Mutating a nanobody against a bacterial nucleotidyl transferase domain protein

The target was a bacterial polymerase nucleotidyl transferase domain-containing protein, possibly just one domain of it.

Target sequence: MKHLNQQAIDQLVQTIVQEVDPETVILFGYHARGDARPDSDVDVMVIEQEPFSAQRSRRAEFSRLSAALREFPSALDILLYSCEEFDYWKDSPNHVVGRAQREGKVLHVRH

Starting nanobody: QVQLVESGGGLVQAGGSLRLSCAASGYTDSIDVYGWFRQAPGKEREGVAAMMTYNGMTLYADSVKGRFTISRDKGKNTVYLQMDSLKPEDTATYYCAADSSPGYWDDPEHWGQGTQVTVSS

Structure prediction before any mutation:
């Protein structure tokens, strides 16, 4: 079996949605480009409506989400952005958000 | 490729002030956050201040709130740390750091060489 299958992806998305109810979840990096090796990290961008601030800590949310995803079978690299941050960077040629916009695979969109 | 060069460190008496500068060069268009870290001898490196580039929001360690101010001059591509009311406990090597993602809190991608700040009692 490849190190990343659809059932694993579905479980990943379900957990993220349950924990933070994101606007969008995007797979990016090697797995999205099709040049992943079996041991490549899984790169996921989670885009949330509310901005991060001193009162809404990105680090605390990352920790909570990482704990909820501890059982995921591959190494995860999770990037958290607000919609405001994503919109700012989405057309940047070299920012990771811009690359995710162009090359990423959308795993989830809030209805 | 991003290069960060700190300057402005030195020896100062307690209660004094210093202003650190960090000149950023290279591929800086996609830098998400600039920040300052410090490391005292025998201690772990700790974050001091950070600034998000998209909206200028700043975050500070509790130990420096009200005394330190991070700022940025886009035109000079330079980040500053104004340090007021300095205490001997602020003695450390200060590092400028930058990251192309907000995950810099744990391990920023780019680091300067560091500049020494020594605060005498």
């Amino acid at each position: 079996m490849k190190h990343l299958n659809q059932q694993a992806i579905d479980q990943l998305v379900q957990t993220i949605v349950q924990e933070v109810d994101p606007e969008t979840v995007i797979l990016f990096g090697y797995h999205a480009r099709g040049d992943a090796r079996p041991d490549s990290d899984v790169d996921v961008m989670v885009i949330e409506q509310e901005p991060f601030s001193a009162q809404r800590s990105r680090r605390a949310e990352f920790s909570r989400l990482s704990a909820a995803l501890r059982e995921f079978p591959s190494a995860l690299d999770i990037l958290l952005y607000s919609c405001e941050e994503f919109d700012y960077w989405k057309d940047s040629p070299n920012h990771v958000v811009g690359r995710a916009q162009r090359e990423g695979k959308v795993l989830h969109v809030r209805h | 490729q991003v290069q960060l060069v700190e300057s402005g460190g030195g020896l100062v008496q307690a209660g004094g002030s210093l202003r650190l500068s960090c000149a950023a060069s290279g591929y800086t268009d996609s830098i998400d956050v600039y920040g300052w870290f410090r490391q005292a001898p025998g201690k772990e490196r700790e974050g001091v201040a950070a600034m998000m580039t998209y909206n200028g929001m700043t975050l500070y360690a509790d130990s420096v709130k009200g005394r330190f101010t991070i700022s940025r001059d886009k035109g000079k591509n330079t980040v500053y740390l104004q340090m007021d009311s300095l205490k001997p406990e602020d003695t450390a090597t200060y590092y400028c750091a930058a990251d192309s993602s907000p995950g810099y809190w744990d391990d920023p991608e780019h680091w300067g060489q560091g500049t020494q700040v020594t605060v005498s009692s």

The site on the target comprised a strand (D77 to S82), helical residues including R58, R59, E84, E85, Y88 and W89, and a loop (S92 to H95). Numbering is sequential along each chain, with no antibody scheme applied. All structures and binding effects here were computed, not measured, and may be mistaken. Each design was built on and compared with the best one so far, called the reference.

1. The first design changed V to A at position 33, T to V at 53, S to R at 101 and Y to W at 104. T53 had grazed target Y88 and W89, and S101 target L79 and Y81; the others had no stable contact. Computed against the starting nanobody, the set was positive for binding and became the reference. V53 now packed against target W89 and R101 against target L79, while binder D29 gained hydrogen bonds to target S92 and N94. Better packing and loop contact plausibly helped, but no single mutation could be credited.

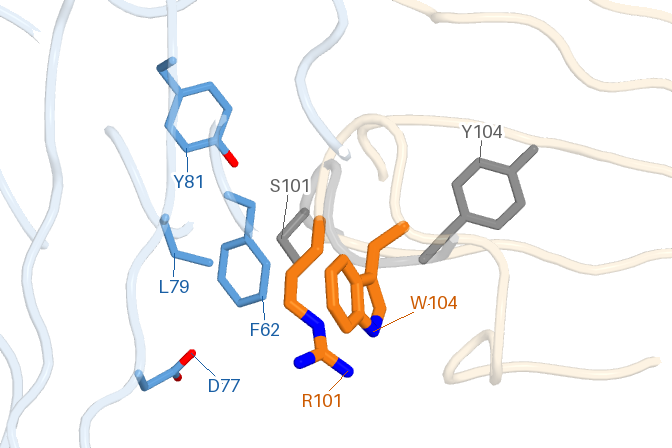
S to R at position 101 and Y to W at 104, with old side chains gray, new ones orange, and target F62, D77, L79 and Y81 blue. Dashes in these pictures mark polar contacts in a single prediction; only those that persist from model to model count as bonds in the text.

2. Next came M to R at position 57 and G to D at 103, where the old residues had brushed target F52 and R58, respectively. When both went into the binder, predicted affinity rose, and both were carried forward. D103 formed a salt bridge with target R58, while R57 only skimmed the surface. The charge pair may have helped here, though it was not tested alone.

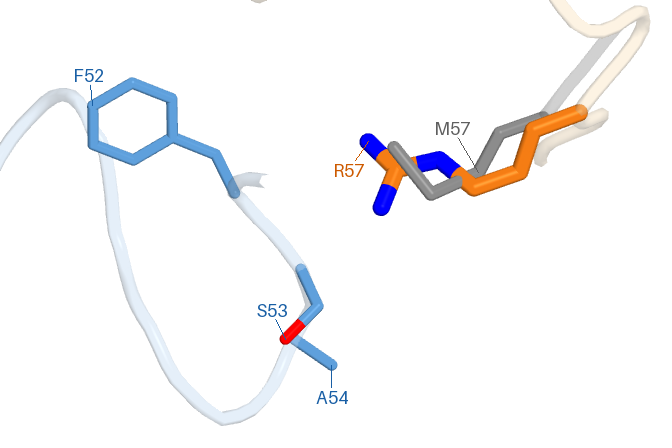
M to R at position 57, with target F52, S53 and A54.

3. This design changed P to Y at position 102 and D to N at 103. P102 had rested on target R58 and Y81, beside the D103 salt bridge. Its modelled binding was far weaker than the reference's. Y102 kept those partners and hydrogen-bonded to target E85, but N103 lost contact. Losing the charge and proline's backbone rigidity probably outweighed the added bond.

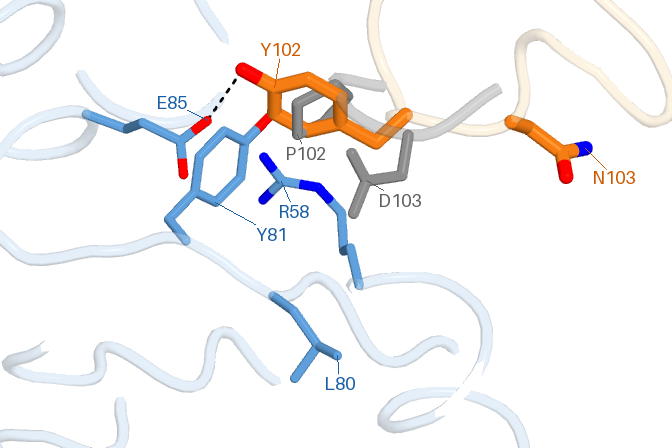
P to Y at position 102 and D to N at 103, with target R58, Y81 and E85, the old binder overlaid on the new pose.

4. The mutations were D to E at position 32, Y to R at 54, D to A at 103 and D to P at 106. D32 had hydrogen-bonded to target Y81, W89 and H95, and Y54 had lain against target E84, E85 and Y88. D103 and D106 had paired with target R58 and R59. With these in place, predicted binding fell sharply. No reliable pose emerged, perhaps because so many contacts were disturbed together.

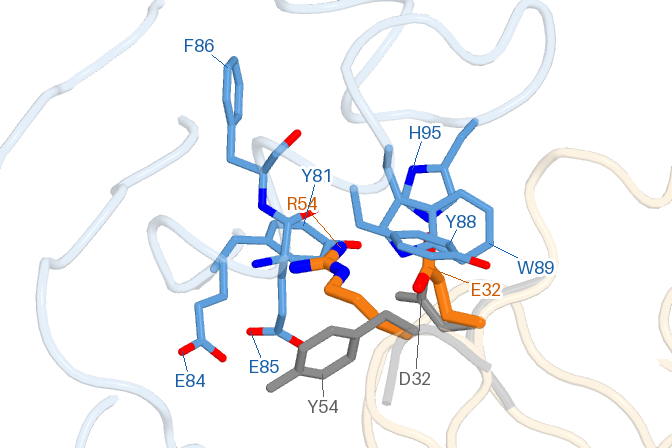
Y to R at position 54 and D to E at 32, overlaid on the earlier pose, with target Y81, E84, E85, Y88, W89 and H95.

5. V to T at position 53 came with D to Q at 103, replacing residues that touched target Y88 and W89, and target R58, respectively. Computed against the reference, the pair was negative for binding. T53 still packed on target W89, and Q103 reached target F62, I78 and L79, but binder D29 lost its bonds to target S92. A hydroxyl may suit the aromatic patch less than valine's methyl, though the salt bridge also went.

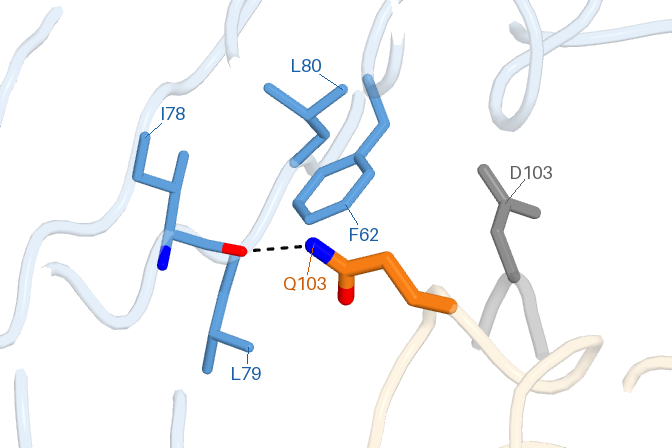
D to Q at position 103, with target F62, I78 and L79, the old binder overlaid on the new pose.

6. This design changed V to L at position 53, against target Y88 and W89, and D to N at 106, the partner of target R59. When these went in, predicted affinity fell. L53 hardly met the rings, N106 touched target R59 without a salt bridge, and binder D29 again let go of target S92. Poorer shape fit, the lost charge or both could explain it.

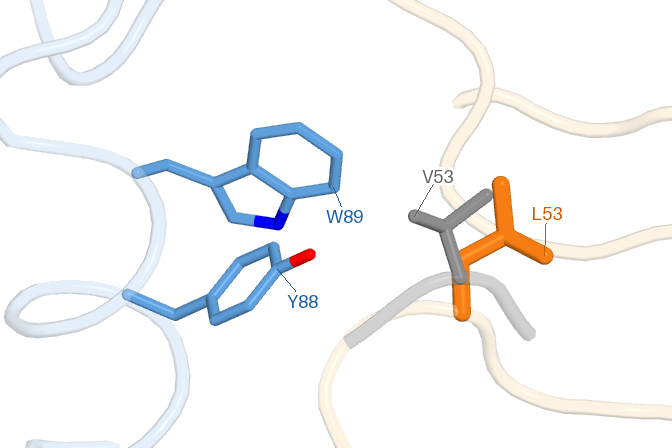
V to L at position 53, with target Y88 and W89.

7. Y to W at position 54 was paired with P to L at 102. The tyrosine had covered target E84, E85 and Y88, and the proline target R58 and Y81. This variant's computed binding was much weaker than the reference's. It could not be placed reliably, so poor tolerance of larger side chains was only a guess.

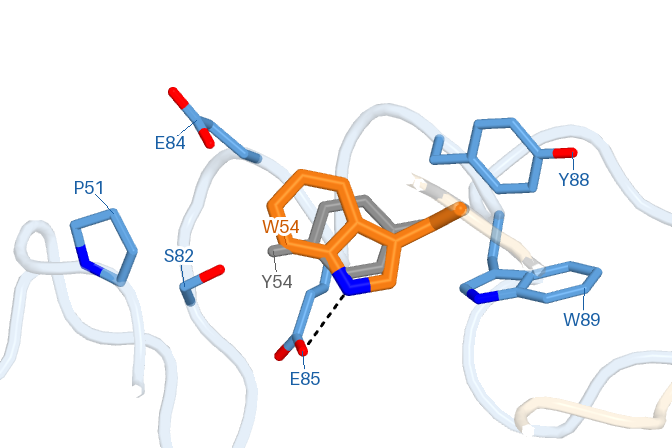
Y to W at position 54, with target E84, E85, Y88 and W89.

8. Here the mutations were V to I at position 53, on target Y88 and W89, and S to D at 100, which had grazed target Y81. With both in place, predicted binding fell. I53 packed only on target W89, D100 gained nothing, and hydrogen bonds from binder D29 to the target loop were lost. Extra bulk or an unpaired charge may have nudged the binder.

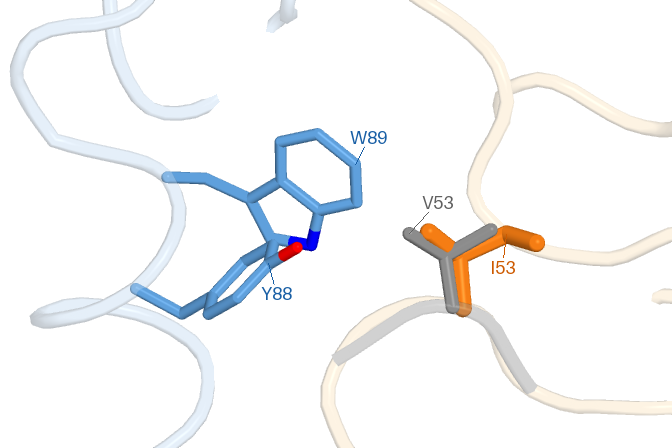
V to I at position 53, with target Y88 and W89.

9. Y to G at position 54 accompanied R to M at 57. Y54 had contacted target E84, E85 and Y88, whereas R57 had merely skimmed target F52 to A54. Computed against the reference, this was strongly negative for binding. There was no trustworthy pose, but removing the ring seemed the likelier cause, since earlier designs had docked with M57.

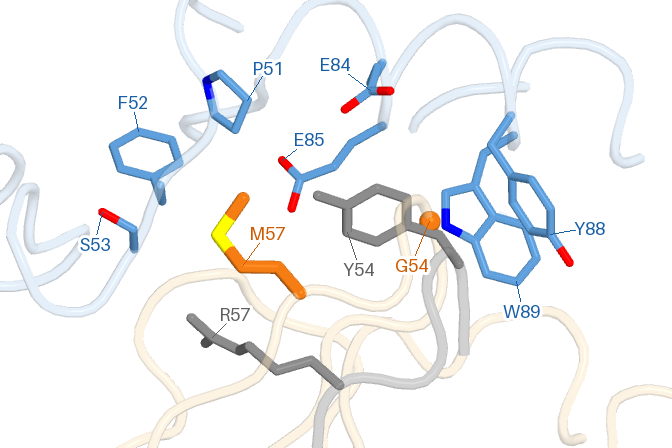
Y to G at position 54 and R to M at 57, with target F52, S53, E84, E85 and Y88.

10. This design changed Y to I at position 27, D to L at 29, I to V at 31 and R to S at 57. Y27 had leaned on target N94 and D29 had hydrogen-bonded to target S92 and N94; the others made glancing contacts. When all went in, expected affinity dropped. The pose shifted, with I27, L29 and S57 making no lasting contact. Leucine's side chain cannot hydrogen-bond, which probably helped release the target loop.

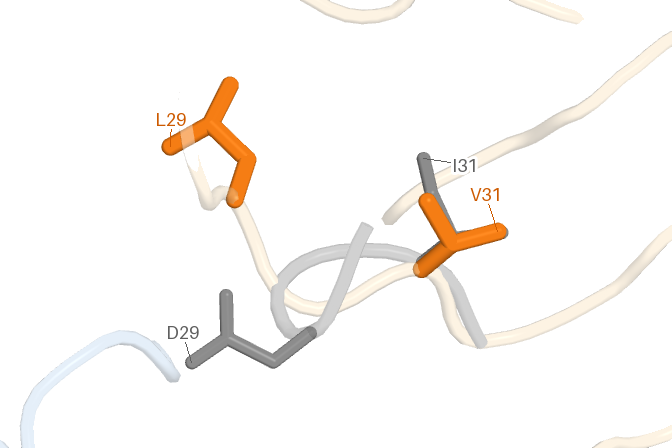
D to L at position 29 and I to V at 31, the old binder overlaid on the new pose.

11. The mutations were D to G at position 29, D to R at 32, Y to I at 54 and D to E at 103. In order, the old residues had held target S92 and N94; Y81, W89 and H95; E84, E85 and Y88; and R58. This variant's predicted binding was far weaker than the reference's. Without a dependable pose, the loss could not be assigned to any one change.

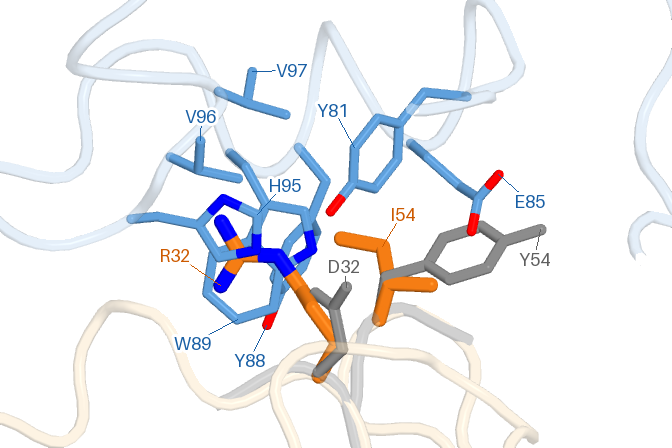
D to R at position 32 and Y to I at 54, overlaid on the earlier pose, with target Y81, E85, Y88, W89 and H95.

12. Y to N at position 54 and P to D at 102 replaced the ring on target E84, E85 and Y88 and the proline on target R58 and Y81. With these in place, modelled binding fell steeply. N54 retained only target Y88, while D102 formed a salt bridge with target R58 but left Y81. The charge pair apparently could not make up for lost packing.

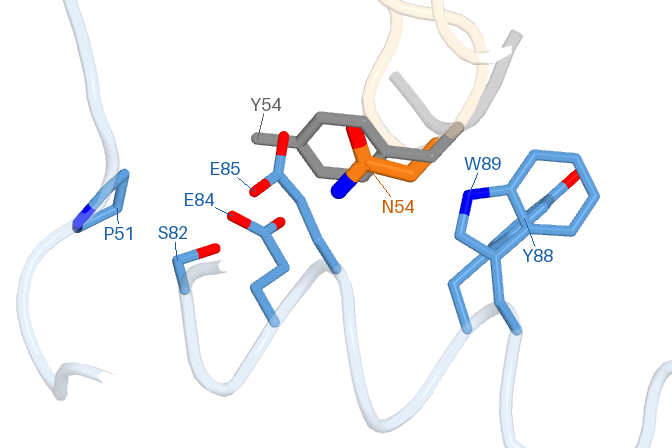
Y to N at position 54, with target E84, E85, Y88 and W89.

13. D to E at position 29 and D to R at 103 altered the partners of the target loop and target R58. Computed against the reference, they were strongly negative for binding. E29 made only faint contacts, although R103 reached target F62 and paired with target D77. Glutamate was probably too long for the loop's hydrogen bonds, and a positive charge near target R58 may have added to the cost.

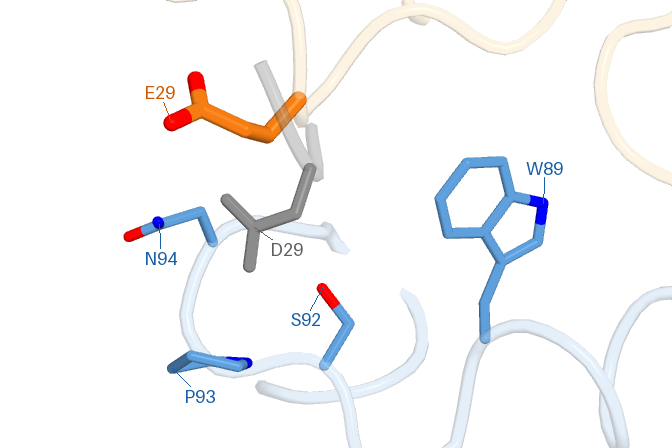
D to E at position 29, with target W89, S92, P93 and N94.

14. This design changed Y to N at positions 27 and 54, S to I at 100 and P to Q at 102. The tyrosines had packed against target N94 and the E84 to Y88 stretch, S100 had brushed target Y81, and P102 had sat on target R58 and Y81. When these went in, predicted affinity fell a long way. No credible pose remained, consistent with the other replacements of Y54 and P102.

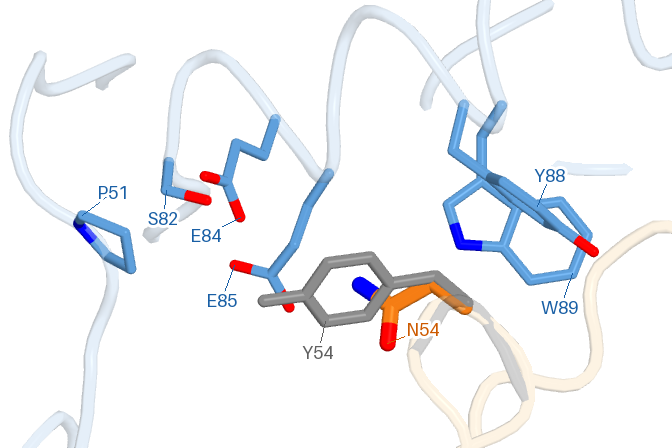
Y to N at position 54, overlaid on the earlier pose, with target E84, E85, Y88 and W89.

15. Y to M at position 27 came with W to G at 105. Y27 had touched target N94, and W105 had no stable contact. This variant's predicted binding was stronger than that of the reference, which it replaced. M27 still met target N94, and the backbones of binder P102 and W104 gained hydrogen bonds to target R58 and R59. Removing the bulky indole may have let CDR3 settle, though neither mutation was isolated.

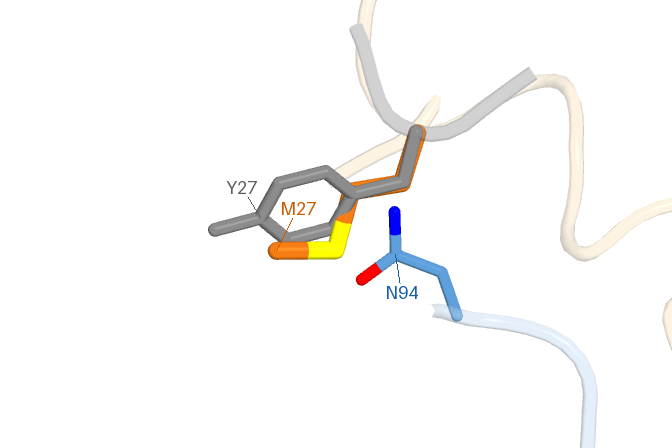
Y to M at position 27, with target N94.

16. The mutations were D to G at position 103 and G to L at 105. By now D103 only grazed target R58, F62 and I78, and G105 target R59. With both in place, predicted binding rose, and both were kept. G103 hardly touched target R58 and L105 made no lasting contact, but binder D106 regained its salt bridge with target R59. Direct contacts did not explain the gain, which may have come from loop shape.

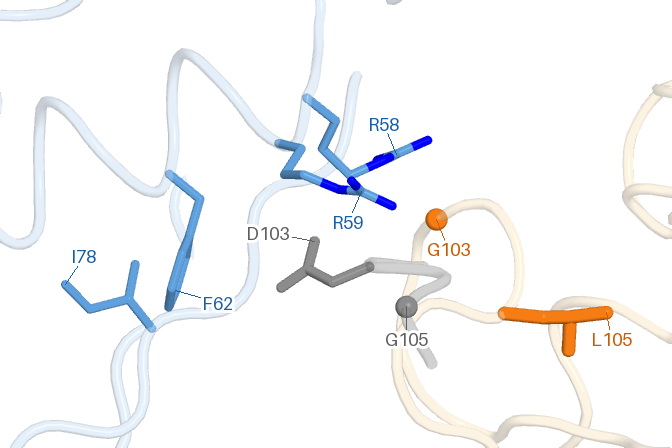
D to G at position 103 and G to L at 105, with target R58, R59, F62 and I78.

Design 16 was the best overall, with a confidently modelled interface and far better predicted binding than the start. It carried M27, A33, V53, R57, R101, W104 and L105, with position 103 back to glycine.

Final sequence: QVQLVESGGGLVQAGGSLRLSCAASGMTDSIDAYGWFRQAPGKEREGVAAMMVYNGRTLYADSVKGRFTISRDKGKNTVYLQMDSLKPEDTATYYCAADSRPGWLDDPEHWGQGTQVTVSS

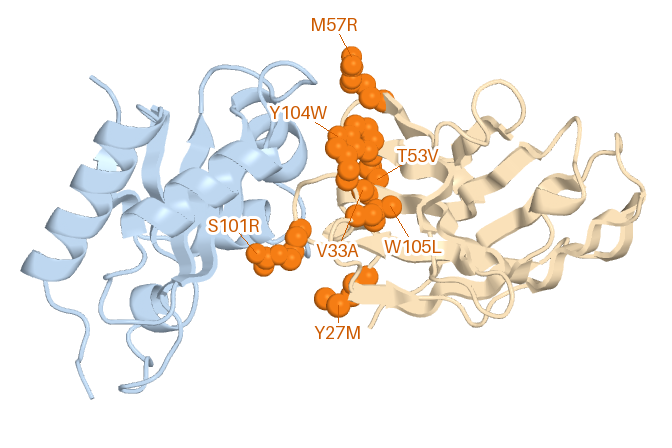
The final complex, target pale blue and binder pale orange, with side chains that differ from the start as orange spheres.

For this target, the predictions favored short acidic side chains in the binder's CDR1: D29 for target S92 and N94, and D32 for target Y81 and H95, despite target E85 nearby. In CDR2 they favored compact, nonpolar V53 on target W89 and aromatic Y54 across target E84, E85 and Y88. In CDR3 they favored P102 on target R58 and Y81, with acidic D106 opposite target R59. Binder R101 paired with target D77, although that bridge also appeared in weaker designs.

The predictions argued against replacing binder D29, Y54 or P102, or making V53 larger or polar, though each such change came with other mutations. Binder positions 27, 103 and 105 left some room: methionine served at 27, glycine or aspartate at 103 depending on context, and residues smaller than tryptophan at 105. New polar contacts bought at the expense of established packing were not favored.